Designing a minibinder for a leafhopper peptidoglycan-recognition protein

The starting design is a helical, 72-residue minibinder that lays its second and third helices against peptidoglycan-recognition protein LF-like isoform X1 from Macrosteles quadrilineatus. All structures and binding outcomes here are computed predictions, with no affinity measurements behind them.

Target sequence, possibly one domain of the protein: MPILHDDPAMYISLVTKAEWEGKPALGDLPPVEPPVPFVRYTYTSTETCKTLEHCSRIMQDLQKYDTEEKGLPDIRYNFVVGGDGKVYEGRGWEKDAQRPPEFDHLKGKCIDIAYCGNYKDENPPMKMLKAGLNCLTQGLKYQHISPCFEVVPYNFTGQAEEQSDQLENQSLPDSTEQKPE

Starting design: MEEIEKRFLEEIEKIENPIIARMFRSLFNYLMYRFEKRVKKGSVTEEEVFRYLSKVYSEFKELLKELEEILQ

A model of the two together, with the target as the first chain:
Amino acid sequence: MPILHDDPAMYISLVTKAEWEGKPALGDLPPVEPPVPFVRYTYTSTETCKTLEHCSRIMQDLQKYDTEEKGLPDIRYNFVVGGDGKVYEGRGWEKDAQRPPEFDHLKGKCIDIAYCGNYKDENPPMKMLKAGLNCLTQGLKYQHISPCFEVVPYNFTGQAEEQSDQLENQSLPDSTEQKPE
Amino acid sequence: MEEIEKRFLEEIEKIENPIIARMFRSLFNYLMYRFEKRVKKGSVTEEEVFRYLSKVYSEFKELLKELEEILQ
Repeated sequence: MPILHDDPAMYISLVTKAEWEGKPALGDLPPVEPPVPFVRYTYTSTETCKTLEHCSRIMQDLQKYDTEEKGLPDIRYNFVVGGDGKVYEGRGWEKDAQRPPEFDHLKGKCIDIAYCGNYKDENPPMKMLKAGLNCLTQGLKYQHISPCFEVVPYNFTGQAEEQSDQLENQSLPDSTEQKPE
Repeated sequence: MEEIEKRFLEEIEKIENPIIARMFRSLFNYLMYRFEKRVKKGSVTEEEVFRYLSKVYSEFKELLKELEEILQ
């Protein structure tokens, strides 16, 4: 019993919206219907970040871009995994993310987790992959995510070549500092 | 890539907890999806992919045991 993992913060290093000094959503965010059957992994197409201060600035920049340039009510992701191994709260567990149109069938049914960085041609580092799994585990433990979940995009057949092009539609300035090898 | 996929799917099938198996399969499928394009472009070799996935499996095997306790 000396190693009990009942504290939600112990399973992920969560940085709340208040902690990264995010602004409130500009309008109503559509809800999800928990437990959601889908999880979508993506990436921000920004540079990555290795400190709380840098990752917080990227979160603020992502929120500003999404609200001011894309007309969204808030940052588009539910969560962002920083290169520091922390999980940054976006829309959180209860509100639906904003996705490209090919994912409209996921509305209300999916949690989006984005790796902070540009991972078009490389994988996120091991540290970030572990944080993503911890985030998923938190969702499973508190029934935000169905134990029968499916991960997107690999659950869609026949779209591999076109999907690489569609992933680029989420692009922001990138960083090349991550080496997943 | 078919041989790499076969070998890791055989290891995943040995995982008895269905939630843990699904989590690990999800990670593997994501990484395979991303590597297939890089192998096709020549930016990574199949040997490098196998080594990377083997390292992921080894390190995450210990993490998955801890996560299983959390999910009880």

Binder Met23, Phe60, Leu67 and Leu71 cover a target helix bearing Leu129, Leu133, Leu136, Thr137 and Leu140. On binder helix 2, Arg22 hydrogen-bonds to the target backbone at Pro147 and Phe149, and Arg34 does so at Tyr119 and Glu122. Each variant is made from, and compared with, the best design so far, called the working design.

What does Tyr52Ser do in helix 3? Predicted binding stays about the same. The tyrosine hydrogen-bonds to the backbone of target Pro124, whereas serine makes no lasting contact, so that bond appears dispensable. The working design keeps Tyr52.

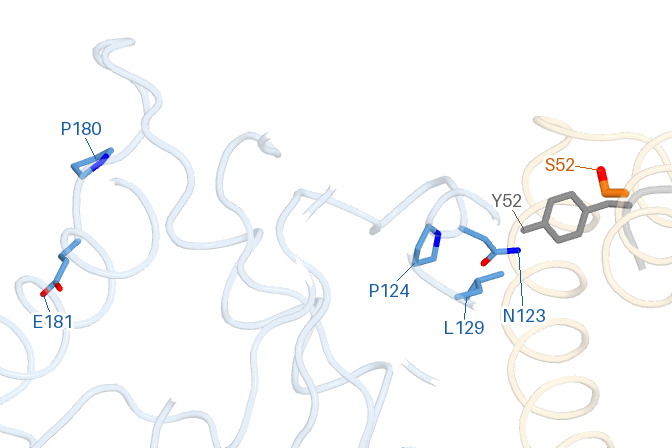
Tyr52Ser near target Asn123, Pro124 and Leu129, with the old side chain gray, the new one orange and target residues blue. Here and below, any dashes link polar atoms that lie close in one sampled model; a bond that most other predictions lack is treated as absent in the text.

How does Glu48Tyr + Ile70Met, both in helix 3, fare? The predicted effect is neutral, and neither mutation is kept. Position 48 has no steady target partner with either side chain. Ile70 rests against target Thr137 and Lys141, while methionine retains only the Thr137 contact.

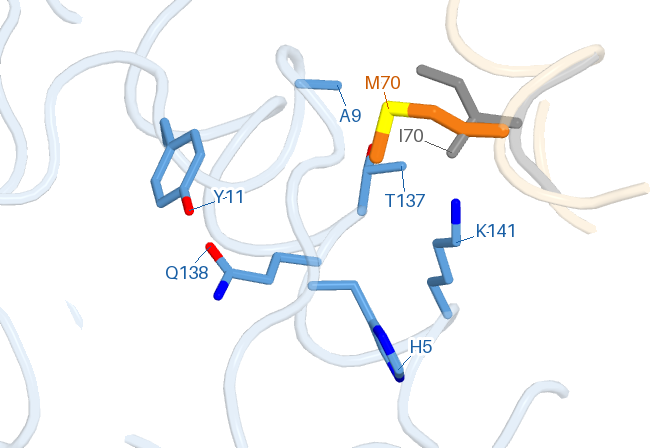
Ile70Met beside target Thr137, Gln138 and Lys141.

What follows from Leu71Phe, at the end of helix 3? It is predicted to boost binding and joins the working design. Like leucine, phenylalanine lies against target Thr137, Leu140 and Lys141, but its broad ring probably covers them more fully. Elsewhere, binder Met23 gains contact with target Leu133, and binder Ser26 with target Phe149.

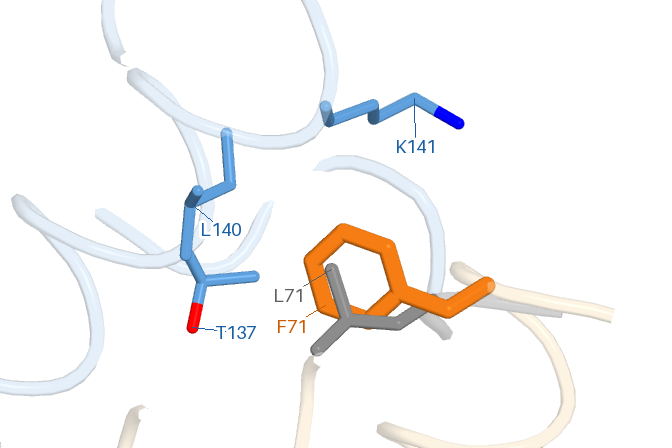
Leu71Phe with target Thr137, Leu140 and Lys141.

What happens when Leu63Arg puts a charge on helix 3? The modelled interface is about as good as before, so leucine stays. Leu63 only grazes target Leu133, while arginine hydrogen-bonds to target Asn134. With little packing to lose, this position seems able to take a polar side chain.

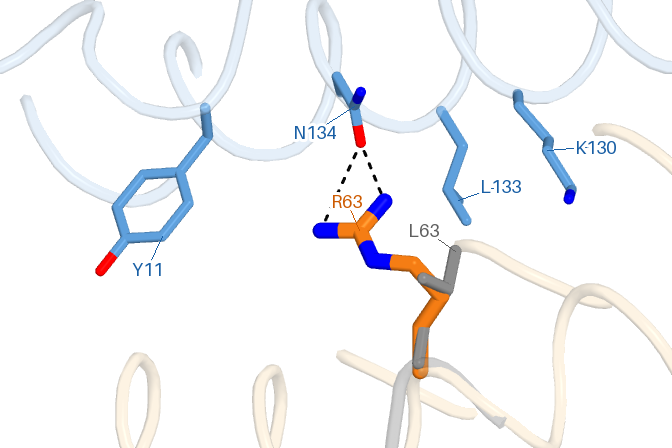
Leu63Arg near target Lys130, Leu133 and Asn134.

What comes of Met23Leu + Tyr52Asn + Leu67Pro, spanning helices 2 and 3? The predicted effect is strongly negative, and the variant, which has no reliable placement on the target, is dropped. In the working design, Met23 nestles among target Leu133, Leu136, Thr137 and Leu140, Tyr52 meets target Pro124 and Leu129, and Leu67 touches target Thr137. Proline may disrupt helix 3, and branched leucine may fit worse than flexible methionine, but these causes cannot be separated.

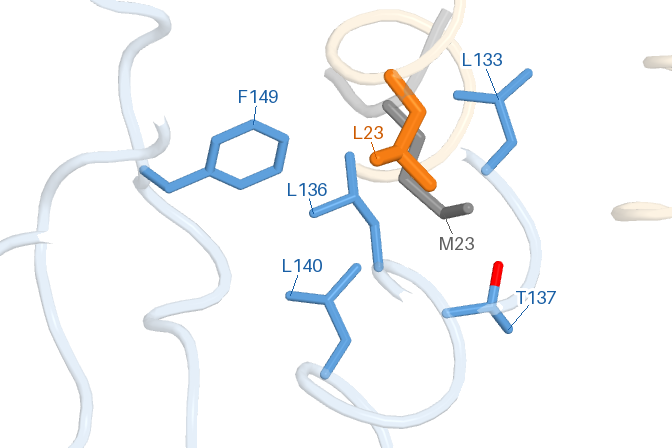
Met23Leu among target Leu133, Leu136, Thr137, Leu140 and Phe149.

And Tyr33Gln + Phe60Gln + Leu67Phe, on the same helices? This variant is predicted to diminish binding greatly and is discarded, its bound position uncertain. It replaces Leu67 along with the rings that meet target Tyr154 and Asn155 (from Tyr33) and target Leu129, Lys130 and Leu133 (from Phe60). Polar glutamine is plausibly a poor substitute for such packing, although no single mutation can be blamed.

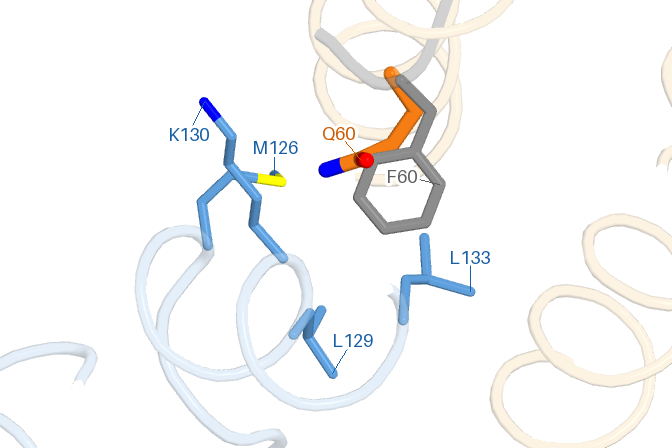
Phe60Gln facing target Met126, Leu129, Lys130 and Leu133.

What does Phe60Arg do alone? The modelled interface deteriorates sharply, with no dependable bound arrangement, and phenylalanine stays. Arginine would bring a positive charge against target Leu129 and Leu133, next to the positive Lys130. This patch apparently needs a nonpolar partner, which may also help explain the previous variant.

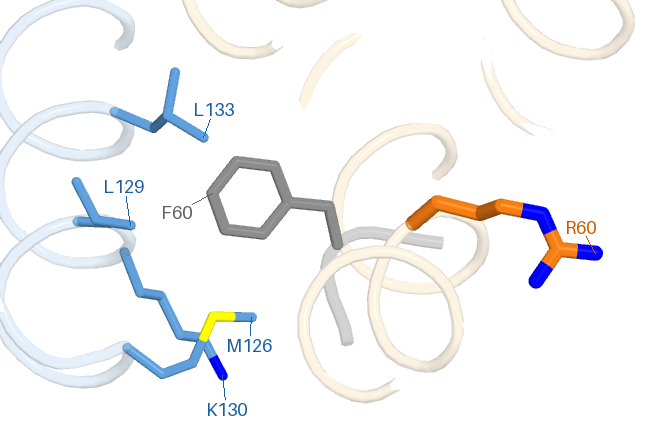
Phe60Arg with target Met126, Leu129, Lys130 and Leu133.

How does the design respond to Phe71Met? The predicted effect is negative and large, so Phe71 remains. Methionine still reaches target Thr137 and Leu140 but loses Lys141, and binder Ser26 and Tyr33 lose contact with target Phe149 and Tyr154, respectively. Since leucine also trails phenylalanine, the ring's size and shape seem to matter beyond hydrophobicity.

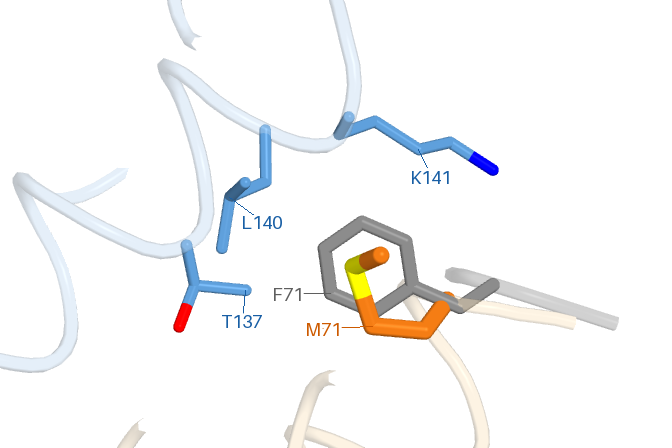
Phe71Met beside target Thr137, Leu140 and Lys141.

What about Arg34Ile + Phe60Tyr, in helices 2 and 3? The pair is predicted to diminish binding and is set aside. Isoleucine leans on target Glu122 and Asn123 but cannot reproduce arginine's hydrogen bonds to Asn123 and the backbone of Tyr119 and Glu122. Tyr60 gains a hydrogen bond to the backbone of target Lys130 but loses the packing on target Leu129. Either loss could be responsible.

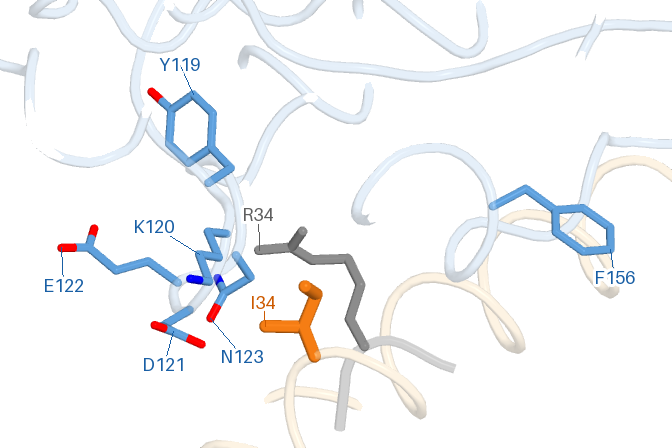
Arg34Ile by the target loop from Tyr119 to Asn123.

Does Leu67His, in helix 3, change anything? The modelled interface deteriorates, and leucine is retained. Histidine preserves leucine's contact with target Thr137 and adds a hydrogen bond to it, while binder Ile19 loses target Leu140. The new bond may not repay the cost of partly burying a polar ring.

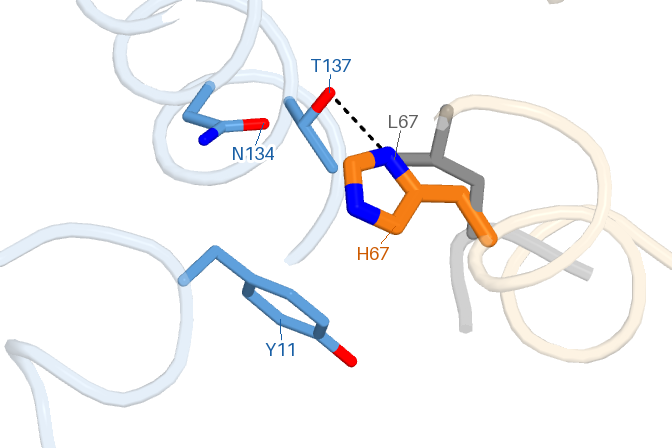
Leu67His near target Tyr11, Asn134 and Thr137.

Where does Arg22Ser + Tyr33Arg, both in helix 2, lead? The predicted effect is negative, so neither is carried forward. Arg22 lies along target Cys148 and Phe149 and hydrogen-bonds to their backbone, whereas short serine scarcely reaches that loop. Arg33 keeps tyrosine's contact with target Tyr154 but not Asn155. Reduced coverage at either site may account for the result.

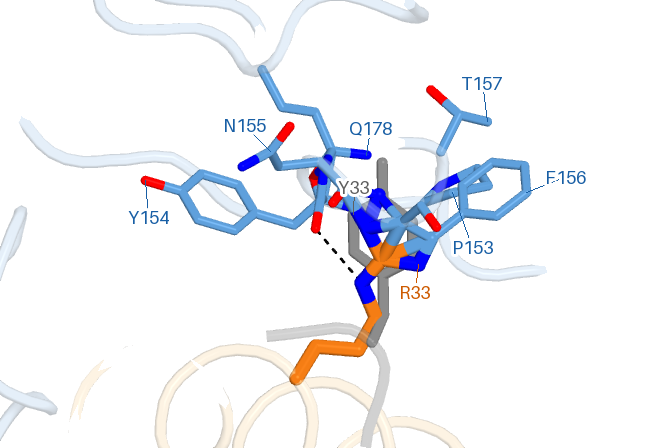
Tyr33Arg alongside target Pro153, Tyr154, Asn155 and Phe156.

What is the effect of Arg22His + Ser26Ala, also in helix 2? The modelled interface improves, and this becomes the working design. Histidine retains arginine's packing on target Cys148 and Phe149 and its bond to the Phe149 backbone. Alanine, like serine, touches target Phe149. Nearby, binder Leu27 now meets target Tyr41 and Leu136, and binder Tyr30 meets target Val151. Together, a compact ring and a small nonpolar residue may let the helix settle more snugly.

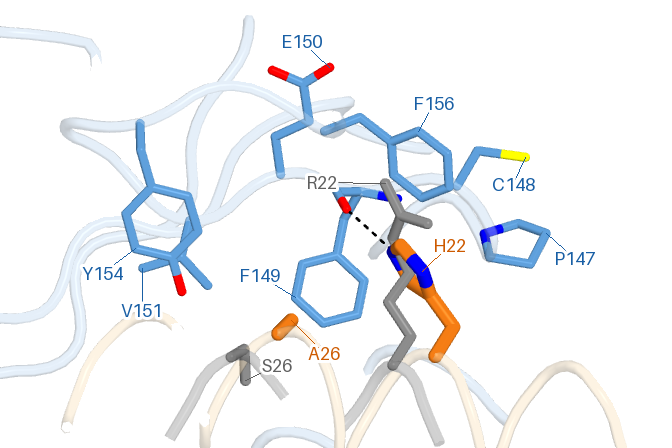
Arg22His + Ser26Ala near target Cys148, Phe149 and Val151.

How does Phe35Gln + Ser43Val + Tyr52Phe, in helix 2, a loop and helix 3, turn out? It is predicted to boost binding, and all three enter the working design. Gln35 hydrogen-bonds to target Asn123, which phenylalanine merely rested on, while binder Arg34 gives up its bond there. Val43 brushes target Asp121, where serine had no stable contact. Phe52 loses tyrosine's bond to target Pro124, stays against Asn123 and adds Leu129. Pairing amide with amide and ring with leucine may help, but the individual contributions are unknown.

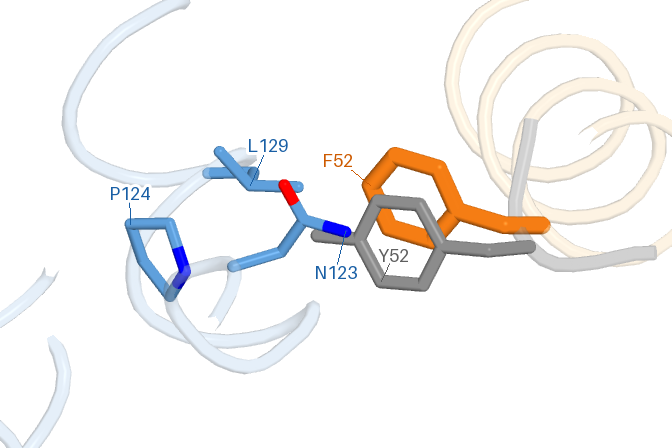
Tyr52Phe with target Asn123, Pro124 and Leu129.

Does Glu68Leu, in helix 3, make a difference? Predicted binding is essentially unchanged, and glutamate stays. Neither side chain steadily engages the target, so the added hydrophobic surface presumably has nothing to cover.

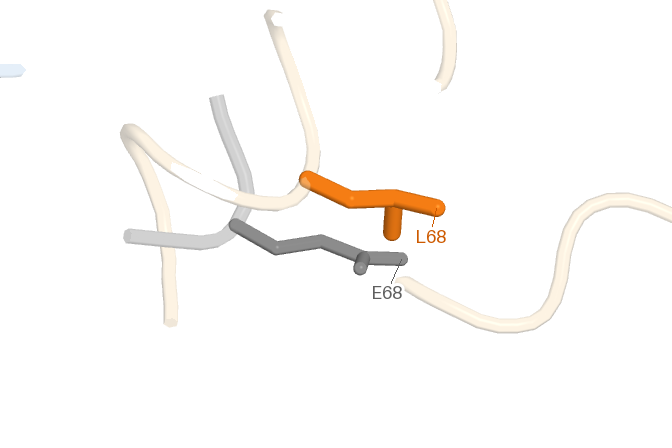
Glu68Leu, with no target residue close enough to be drawn.

What does Leu67Phe do on its own? The modelled interface holds about level, and the mutation is not adopted. Leucine touches target Met10 and Thr137, while phenylalanine touches Thr137 and Leu140. Binder Leu63 gains contacts as Ile19, Met23 and Asn29 lose some, perhaps an even trade. This suggests Leu67Phe was not the main problem in its earlier combination, though the surrounding design has changed.

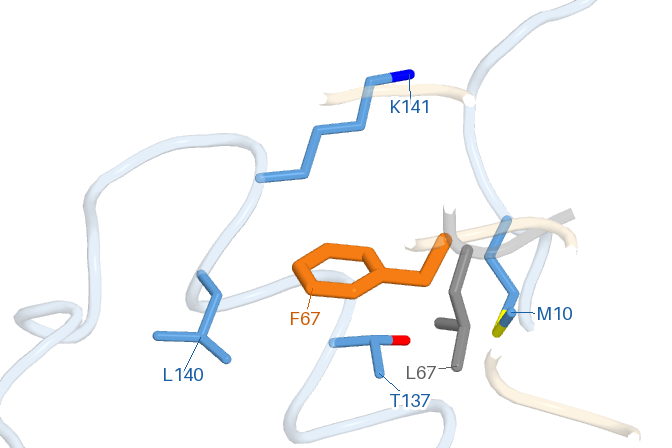
Leu67Phe among target Met10, Thr137, Leu140 and Lys141.

The best design overall carries Arg22His + Ser26Ala + Phe35Gln + Ser43Val + Tyr52Phe + Leu71Phe. It is predicted to bind far better than the start, with a confidently modelled interface.

Final design: MEEIEKRFLEEIEKIENPIIAHMFRALFNYLMYRQEKRVKKGVVTEEEVFRFLSKVYSEFKELLKELEEIFQ

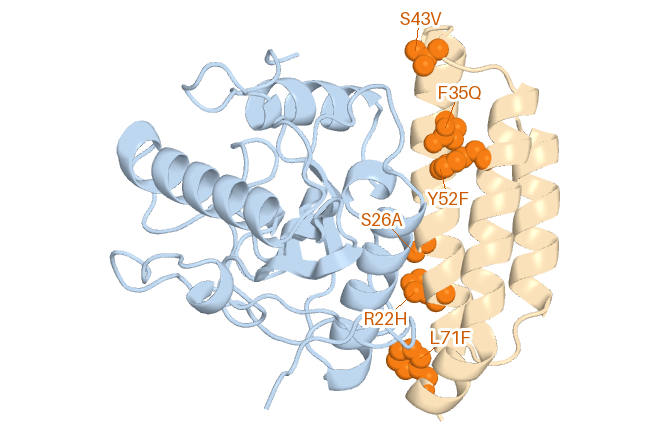
The final complex, with the target pale blue, the binder pale orange and side chains that differ from the start as orange spheres.

What, then, does this target want from a binder? The predictions favor nonpolar cover along the target helix from Leu129 to Lys141, most clearly phenylalanine at binder positions 60 and 71. Binder Met23 shares that surface, and position 67 accepts leucine or phenylalanine. Near target Phe149, they favor binder His22 together with a small Ala26. At the polar target loop from Tyr119 to Asn123, they favor hydrogen-bond donors such as binder Arg34 and Gln35, with Phe52 alongside, though that evidence comes from combined mutations.

The predictions argue against arginine at binder position 60, methionine at 71 and histidine at 67, and less certainly against proline within helix 3 or side chains at 22 and 34 that give up bonds to the target backbone. Mutations away from the interface, as at 48 and 68, offer little predicted gain.